# Stepwise mutation of a minibinder against the MafB alternative C terminus

The target was the bacterial MafB alternative C terminus.

Target sequence: MCEFKDIIRNVPYFEGYDENSFIGKWYDDGVWDDEEYWKLENDLIEVRKKYPYPMDIPRYVVIGIGTIIDFLMVPNWKLFEIKASPWLPDSVGIHERYERFTTMLRYIFTEKDIVNVRFDYYNKK

Starting binder sequence: PSFFSEEEENERLKKSADLIFLILMKYGDRKDAIEFFESLLKKYSDNEEIREFLEGMLEEVKN

All structures and outcomes here were computed predictions, not laboratory measurements.

## 1. p.Phe3His/p.Arg12Ile

Per the model, binding after p.Phe3His/p.Arg12Ile moved neither up nor down appreciably, and the starting design was retained. Binder loop position 3 made no stable target contact with either side chain. In binder helix 1, Arg12 had hydrogen-bonded to the target's Val74 backbone and rested against Trp77. Isoleucine lost that bond but touched target Trp77, His95 and Tyr98, so nonpolar contact may have compensated.

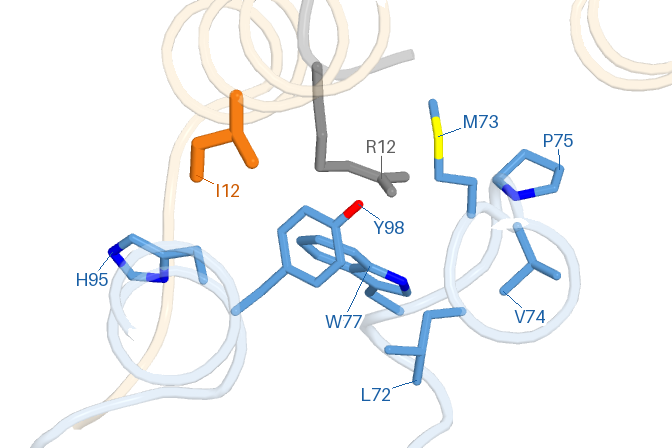
Close-up of p.Arg12Ile, with the old side chain in gray, the new one in orange, and target residues including Val74, Trp77, His95 and Tyr98 in blue. Dashes in these pictures mark polar contacts in a single prediction; only those that persist from model to model count as bonds in the text.

## 2. p.Ser2Asn/p.Phe4Leu

In predicted binding, the p.Ser2Asn/p.Phe4Leu variant was improved, and both mutations were carried forward. In the binder's N-terminal loop, Ser2 had lacked a stable partner, whereas Asn2 hydrogen-bonded to the target backbone at Phe80 and Ile94. Binder Leu4 kept the phenylalanine's contact with target His95 but not with Trp77. The longer amide side chain may have anchored the loop, although neither mutation was tested alone.

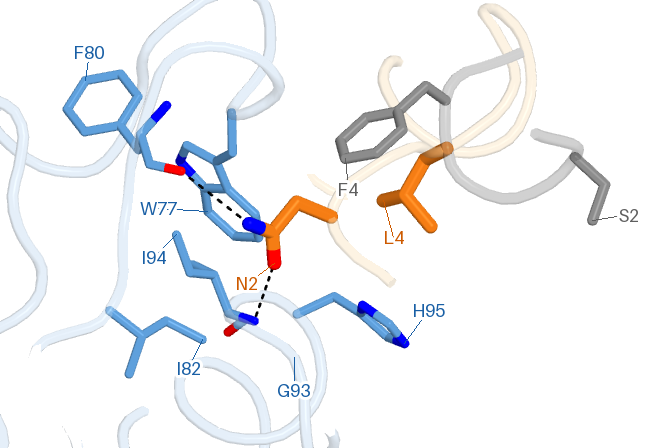
Close-up of p.Ser2Asn/p.Phe4Leu with target Trp77, Phe80, Ile94 and His95, the old binder superposed on the new pose.

## 3. p.Ser16Tyr

Against the target, the p.Ser16Tyr form was predicted to perform worse than the best design so far and was discarded. Ser16, in binder helix 1, had touched target Met73 and hydrogen-bonded to Tyr98. Tyrosine reached target Ile69, Asp70, Met73 and Val74, bonding to Asp70 instead. The pose shifted, parting binder Asn2 from target Ile94 and binder Arg12 from target Trp77, which suggested too little room for the ring.

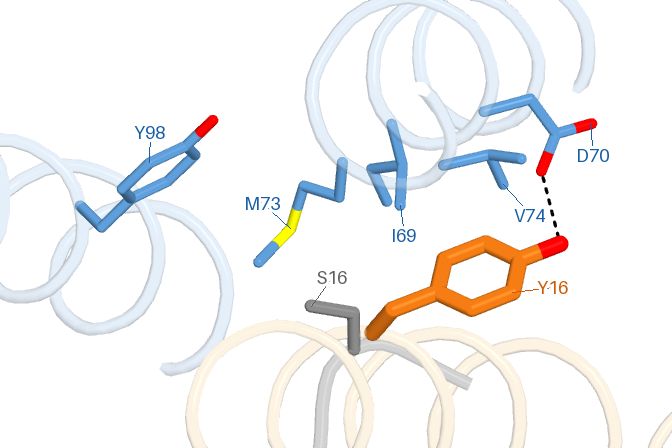
Close-up of p.Ser16Tyr with target Ile69, Asp70, Met73, Val74 and Tyr98.

## 4. p.Phe3Trp/p.Lys26Met

Modelled binding after p.Phe3Trp/p.Lys26Met stayed about level with the best design so far, and neither mutation was kept. Both aromatic residues at binder position 3 lay against target Lys78. In binder helix 1, Met26 gave up the lysine's hydrogen bond and packing with target Tyr53 and only grazed Phe109 and Thr110. A new contact between binder Ile23 and target Phe109 may have offset the loss.

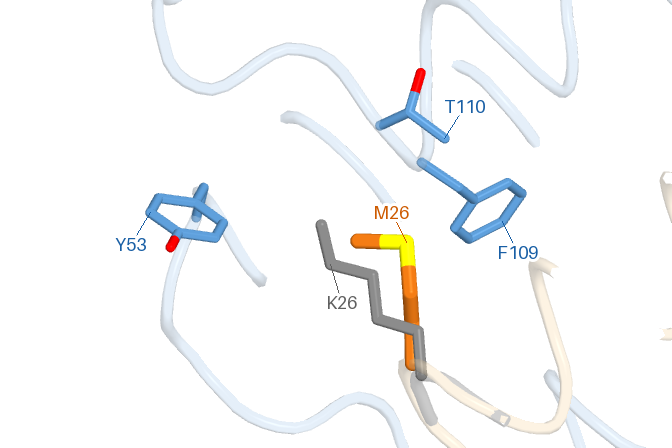
Close-up of p.Lys26Met with target Tyr53, Phe109 and Thr110.

## 5. p.Leu24Tyr

The p.Leu24Tyr variant showed improved predicted binding and became the best design so far. Leu24, in binder helix 1, had only brushed target Val62 and Ile63, while tyrosine settled against Val62. The larger side chain probably bridged a gap to this hydrophobic patch, outweighing the lost contacts of binder Leu19 with target Ile69 and of binder Tyr27 with target Val62.

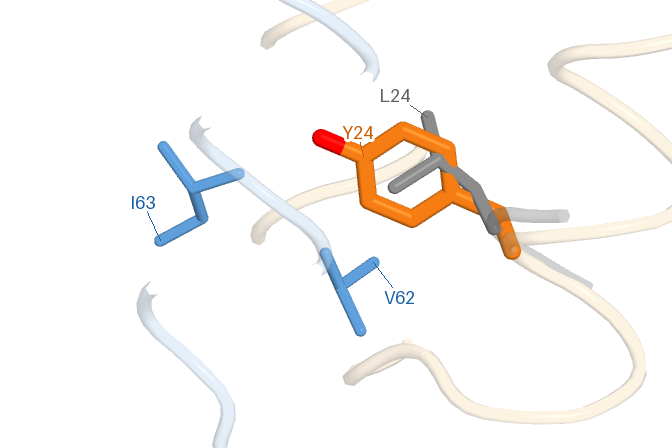
Close-up of p.Leu24Tyr with target Val62 and Ile63.

## 6. p.Arg12Met

The p.Arg12Met form was computed to perform far worse against the target than the best design so far and was dropped. Methionine preserved this helix 1 position's contacts with target Trp77 and Tyr98 but lost the hydrogen bond to the Val74 backbone. That loss alone did not explain the decline, because isoleucine had also lacked the bond in step 1. Isoleucine's branched shape and contact with target His95 may have mattered, though it was tested in an earlier design alongside another mutation.

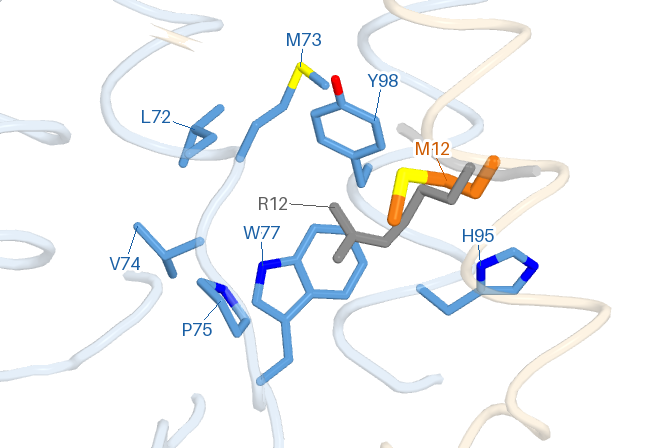
Close-up of p.Arg12Met with target Val74, Trp77, His95 and Tyr98.

## 7. p.Leu22Asp

According to the model, p.Leu22Asp moved binding upward relative to the best design so far, and it was adopted. Leu22, in binder helix 1, had scarcely reached target Thr110, whereas aspartate formed a salt bridge with target Arg106. Binder Asp18 also paired with that arginine, and binder Asp29 with target Arg59. Binder Ile20 met target Gly66, while binder Lys26 lost its packing with target Tyr53. The gain plausibly came from replacing an underused hydrophobic residue with a complementary charge.

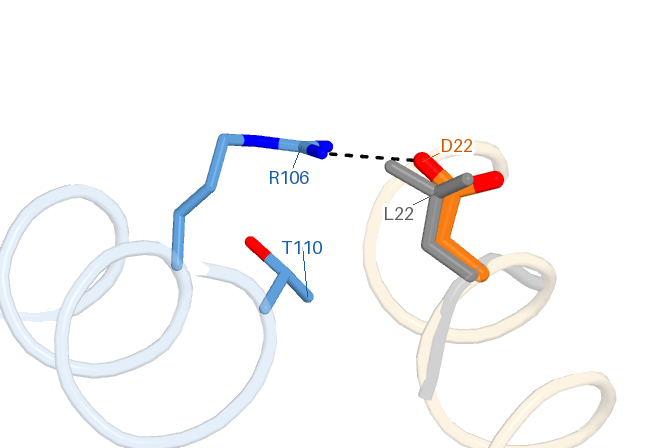
Close-up of p.Leu22Asp with target Arg106 and Thr110.

## 8. p.Leu40Met

Predicted binding was impaired in the p.Leu40Met variant, so leucine stayed. Both side chains at this binder helix 2 position contacted target Met73. Elsewhere, binder Glu9, Ile20 and Phe36 lost contact with target Asn76, Gly66 and Asp70, respectively. The local contacts offered no explanation, although branched leucine may have supported the surrounding fit better than flexible methionine.

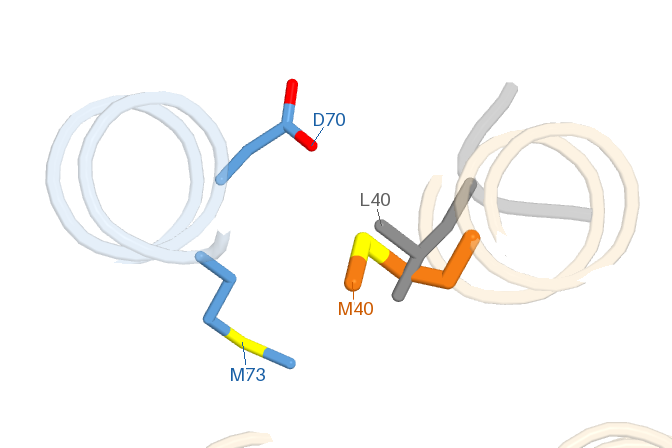
Close-up of p.Leu40Met with target Asp70 and Met73.

## 9. p.Arg12Met

Against the target, the p.Arg12Met form, now carrying binder Asp22, was again predicted to perform far worse than the best design so far and was rejected. Contacts with target Trp77 and Tyr98 persisted, and the bond to the Val74 backbone disappeared. Binder Asn2 also lost its hydrogen bond to target Ile94, and binder Asp18 its salt bridge with target Arg106. Added packing by binder Tyr24, Lys26 and Tyr27 apparently could not compensate.

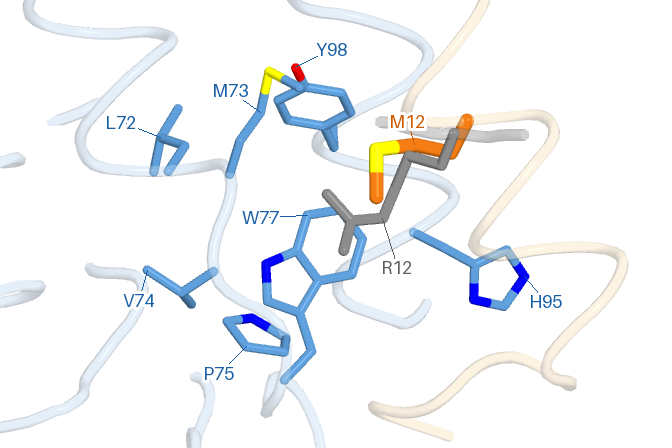
Close-up of p.Arg12Met with target Val74, Trp77, His95 and Tyr98.

## 10. p.Phe3Tyr

In the model, p.Phe3Tyr left binding essentially where the best design so far had it, and phenylalanine was retained. Either ring in this binder loop rested against target Lys78, and the added hydroxyl found no hydrogen-bond partner on the target. Binder Lys26 regained contact with target Tyr53, without evident benefit.

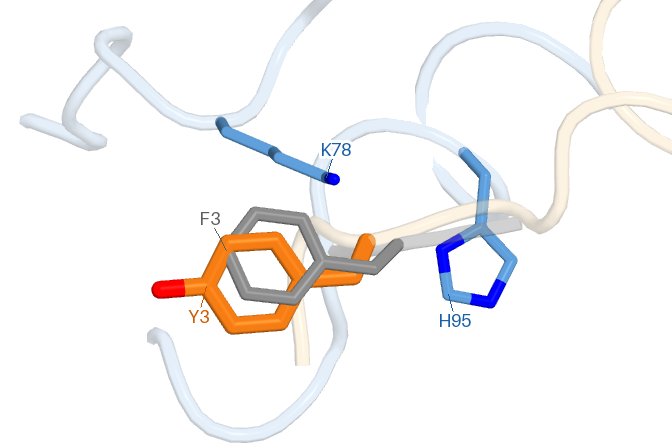
Close-up of p.Phe3Tyr with target Lys78 and His95.

## 11. p.Phe3Val/p.Lys26His

In terms of computed binding, the p.Phe3Val/p.Lys26His variant was impaired, and it was set aside. Binder Val3 still touched target Lys78. Binder His26 lay against target Tyr53 and Thr110 but lacked the lysine's hydrogen bond to the Thr110 backbone. The salt bridge between binder Asp29 and target Arg59 also vanished. Either these polar losses or the smaller side chain at position 3 could have been responsible.

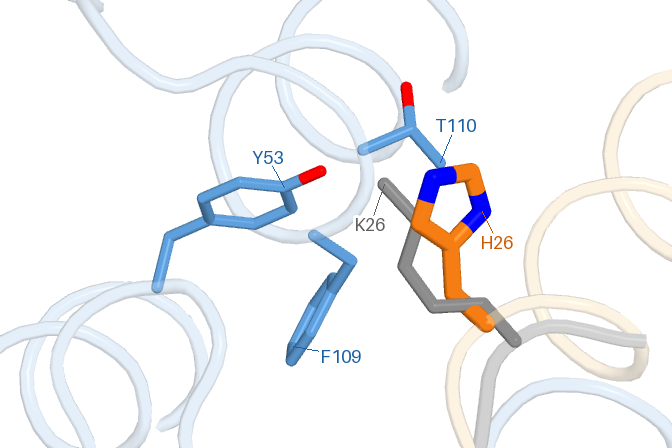
Close-up of p.Lys26His with target Tyr53, Phe109 and Thr110.

## 12. p.Lys26Ala/p.Tyr44Trp

The p.Lys26Ala/p.Tyr44Trp form was predicted to outperform the best design so far, and both mutations were kept. Binder Ala26 gave up the lysine's contacts with target Thr110. In binder helix 2, Tyr44 had touched target Met73 and bonded to its backbone, whereas tryptophan lost the bond but spread across Met73, Val74 and Pro75. Binder Tyr27 gained a hydrogen bond to target Arg48, and binder Ile20 left target Ile65. Broader coverage of the nonpolar target loop by the indole was a plausible cause, but the two mutations were not separated.

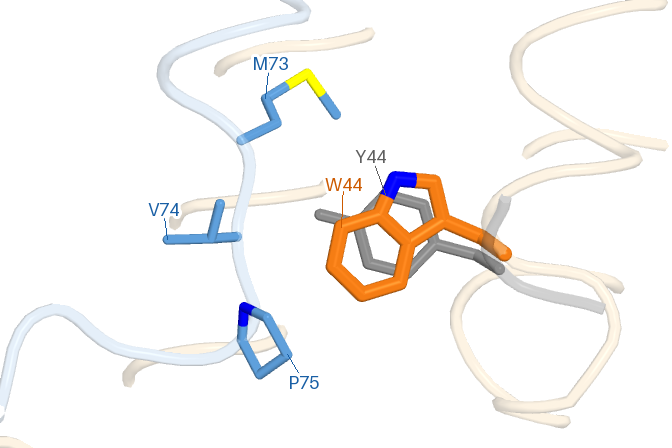
Close-up of p.Tyr44Trp with target Met73, Val74 and Pro75.

## 13. p.Phe3Asp/p.Asp29Leu

Per the model, binding after p.Phe3Asp/p.Asp29Leu fell below that of the best design so far, and the pair was discarded. Binder Asp3 made only marginal contact with target Lys78 despite their opposite charges. In the loop after binder helix 1, Leu29 exchanged a salt bridge with target Arg59 for packing against Arg59 and Val62. Binder Leu4, Tyr27 and Trp44 also lost contact with target His95, Arg48 and Pro75, respectively. Either mutation could have contributed.

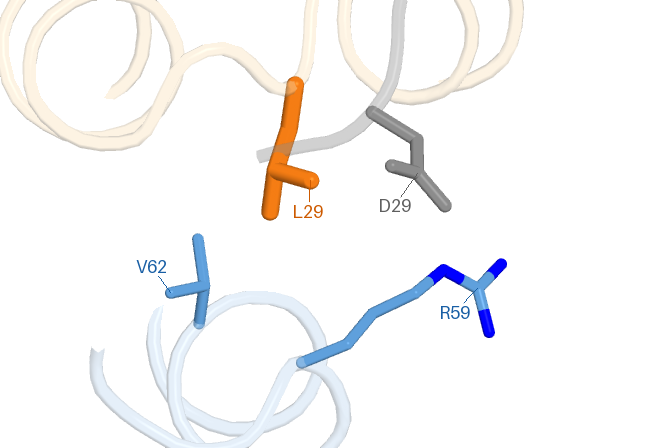
Close-up of p.Asp29Leu with target Arg59 and Val62.

## 14. p.Asp29Leu/p.Lys31Glu

The p.Asp29Leu/p.Lys31Glu variant had impaired predicted binding and was not carried forward. Position 31, in binder helix 2, had no lasting target contact before or after. Binder Leu29 again traded the salt bridge with target Arg59 for nonpolar contact, and binder Asp18 lost its pairing with target Arg106. The decline in both Leu29 variants suggested a preference for aspartate here, although p.Asp29Leu was never tested alone.

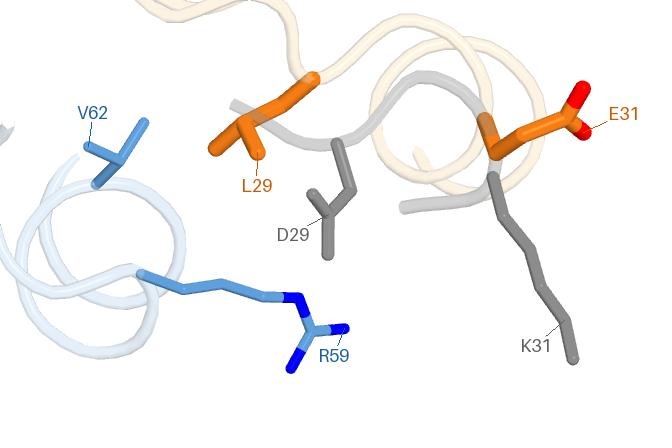
Close-up of p.Asp29Leu/p.Lys31Glu with target Arg59 and Val62.

## 15. p.Glu9Ser/p.Gly28Trp

Against the target, the p.Glu9Ser/p.Gly28Trp form fared worse in the model than the best design so far and was dropped. Glu9, in binder helix 1, had contacted target Asn76 and hydrogen-bonded to His95, while the shorter serine bonded to the Pro75 backbone instead. Binder loop residue Gly28 had skimmed target Val62, and tryptophan found no stable partner. The cost may have come from losing the glutamate's reach, the glycine's backbone freedom, or both.

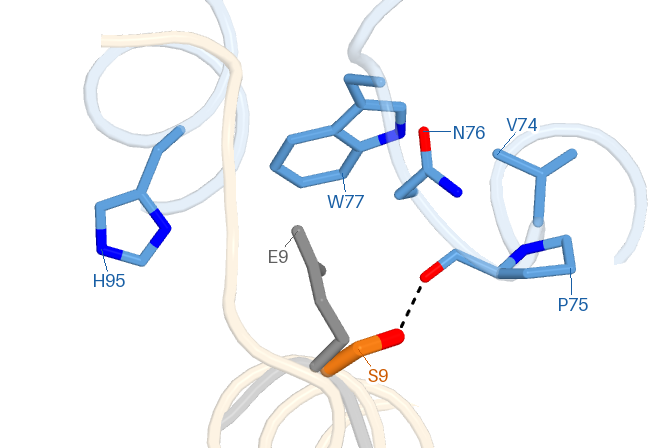
Close-up of p.Glu9Ser with target Pro75, Asn76 and His95.

## 16. p.Met57Leu

Computed binding after p.Met57Leu neither rose nor fell appreciably relative to the best design so far, and methionine was retained. Neither side chain at this binder helix 3 position steadily engaged the target, consistent with a site outside the interface. A new contact between binder Asp32 and target Ile63 made no evident difference.

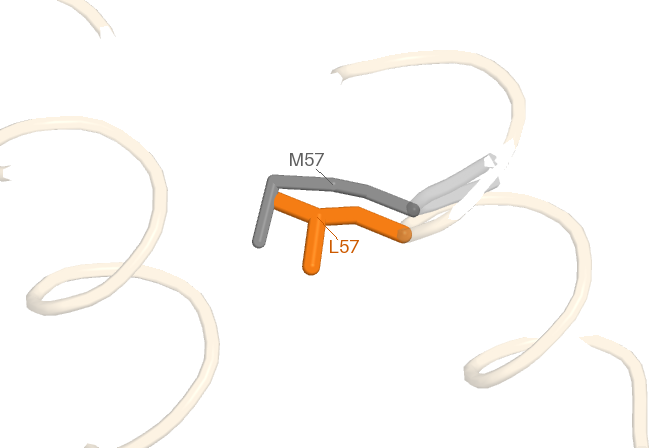
Close-up of p.Met57Leu, with no target residue near enough to be drawn.

## Final design and target preferences

The best design overall came from step 12 and carried p.Ser2Asn/p.Phe4Leu/p.Leu22Asp/p.Leu24Tyr/p.Lys26Ala/p.Tyr44Trp. Its predicted binding was far better than that of the starting design, and its interface was modelled with confidence.

Final binder sequence: PNFLSEEEENERLKKSADLIFDIYMAYGDRKDAIEFFESLLKKWSDNEEIREFLEGMLEEVKN

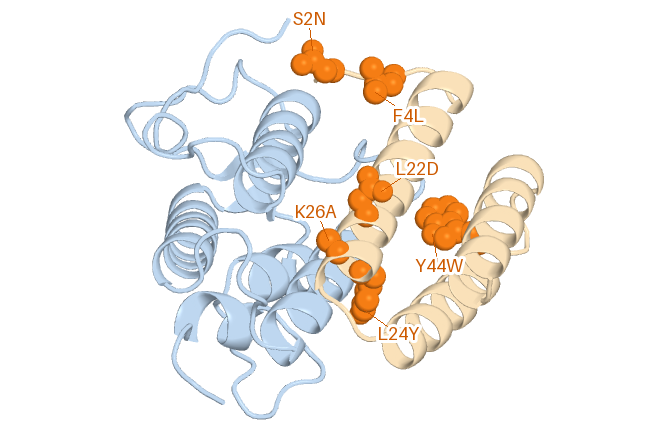
The final complex, with the target in pale blue, the binder in pale orange, and side chains that differ from the start as orange spheres.

The predictions favored a largely hydrophobic center. Binder Leu19, Ile20 and Phe36 covered the target helices around Gly66, Ile69 and Leu105, while binder Leu13 and Leu40 met target Met73. Large aromatics suited binder position 24, against target Val62, and probably position 44, across target Met73 to Pro75. Binder Tyr27 lay against target Ile57 and Phe109. At binder position 16, a small serine bonded to target Tyr98 was preferred.

Around this center, the predictions favored complementary charges: binder Asp18 and Asp22 with target Arg106, binder Asp29 and Asp32 with target Arg59, and binder Lys43 with target Asp70. Binder Leu4 and Glu9 engaged target His95, and aromatic residues at binder position 3 appeared interchangeable beside target Lys78. Binder Arg12 rested against target Trp77 and Tyr98, although its earlier hydrogen bond, like those of binder Asn2, was not evident in the final model. Binder position 26 did not require a target contact.

The predictions weighed most heavily against methionine at binder position 12, and also against tyrosine at 16 and methionine at 40. Less certainly, because the evidence came from paired mutations, they disfavored removing the acids at 9 and 29, or introducing valine or aspartate at 3, histidine at 26 or tryptophan at 28.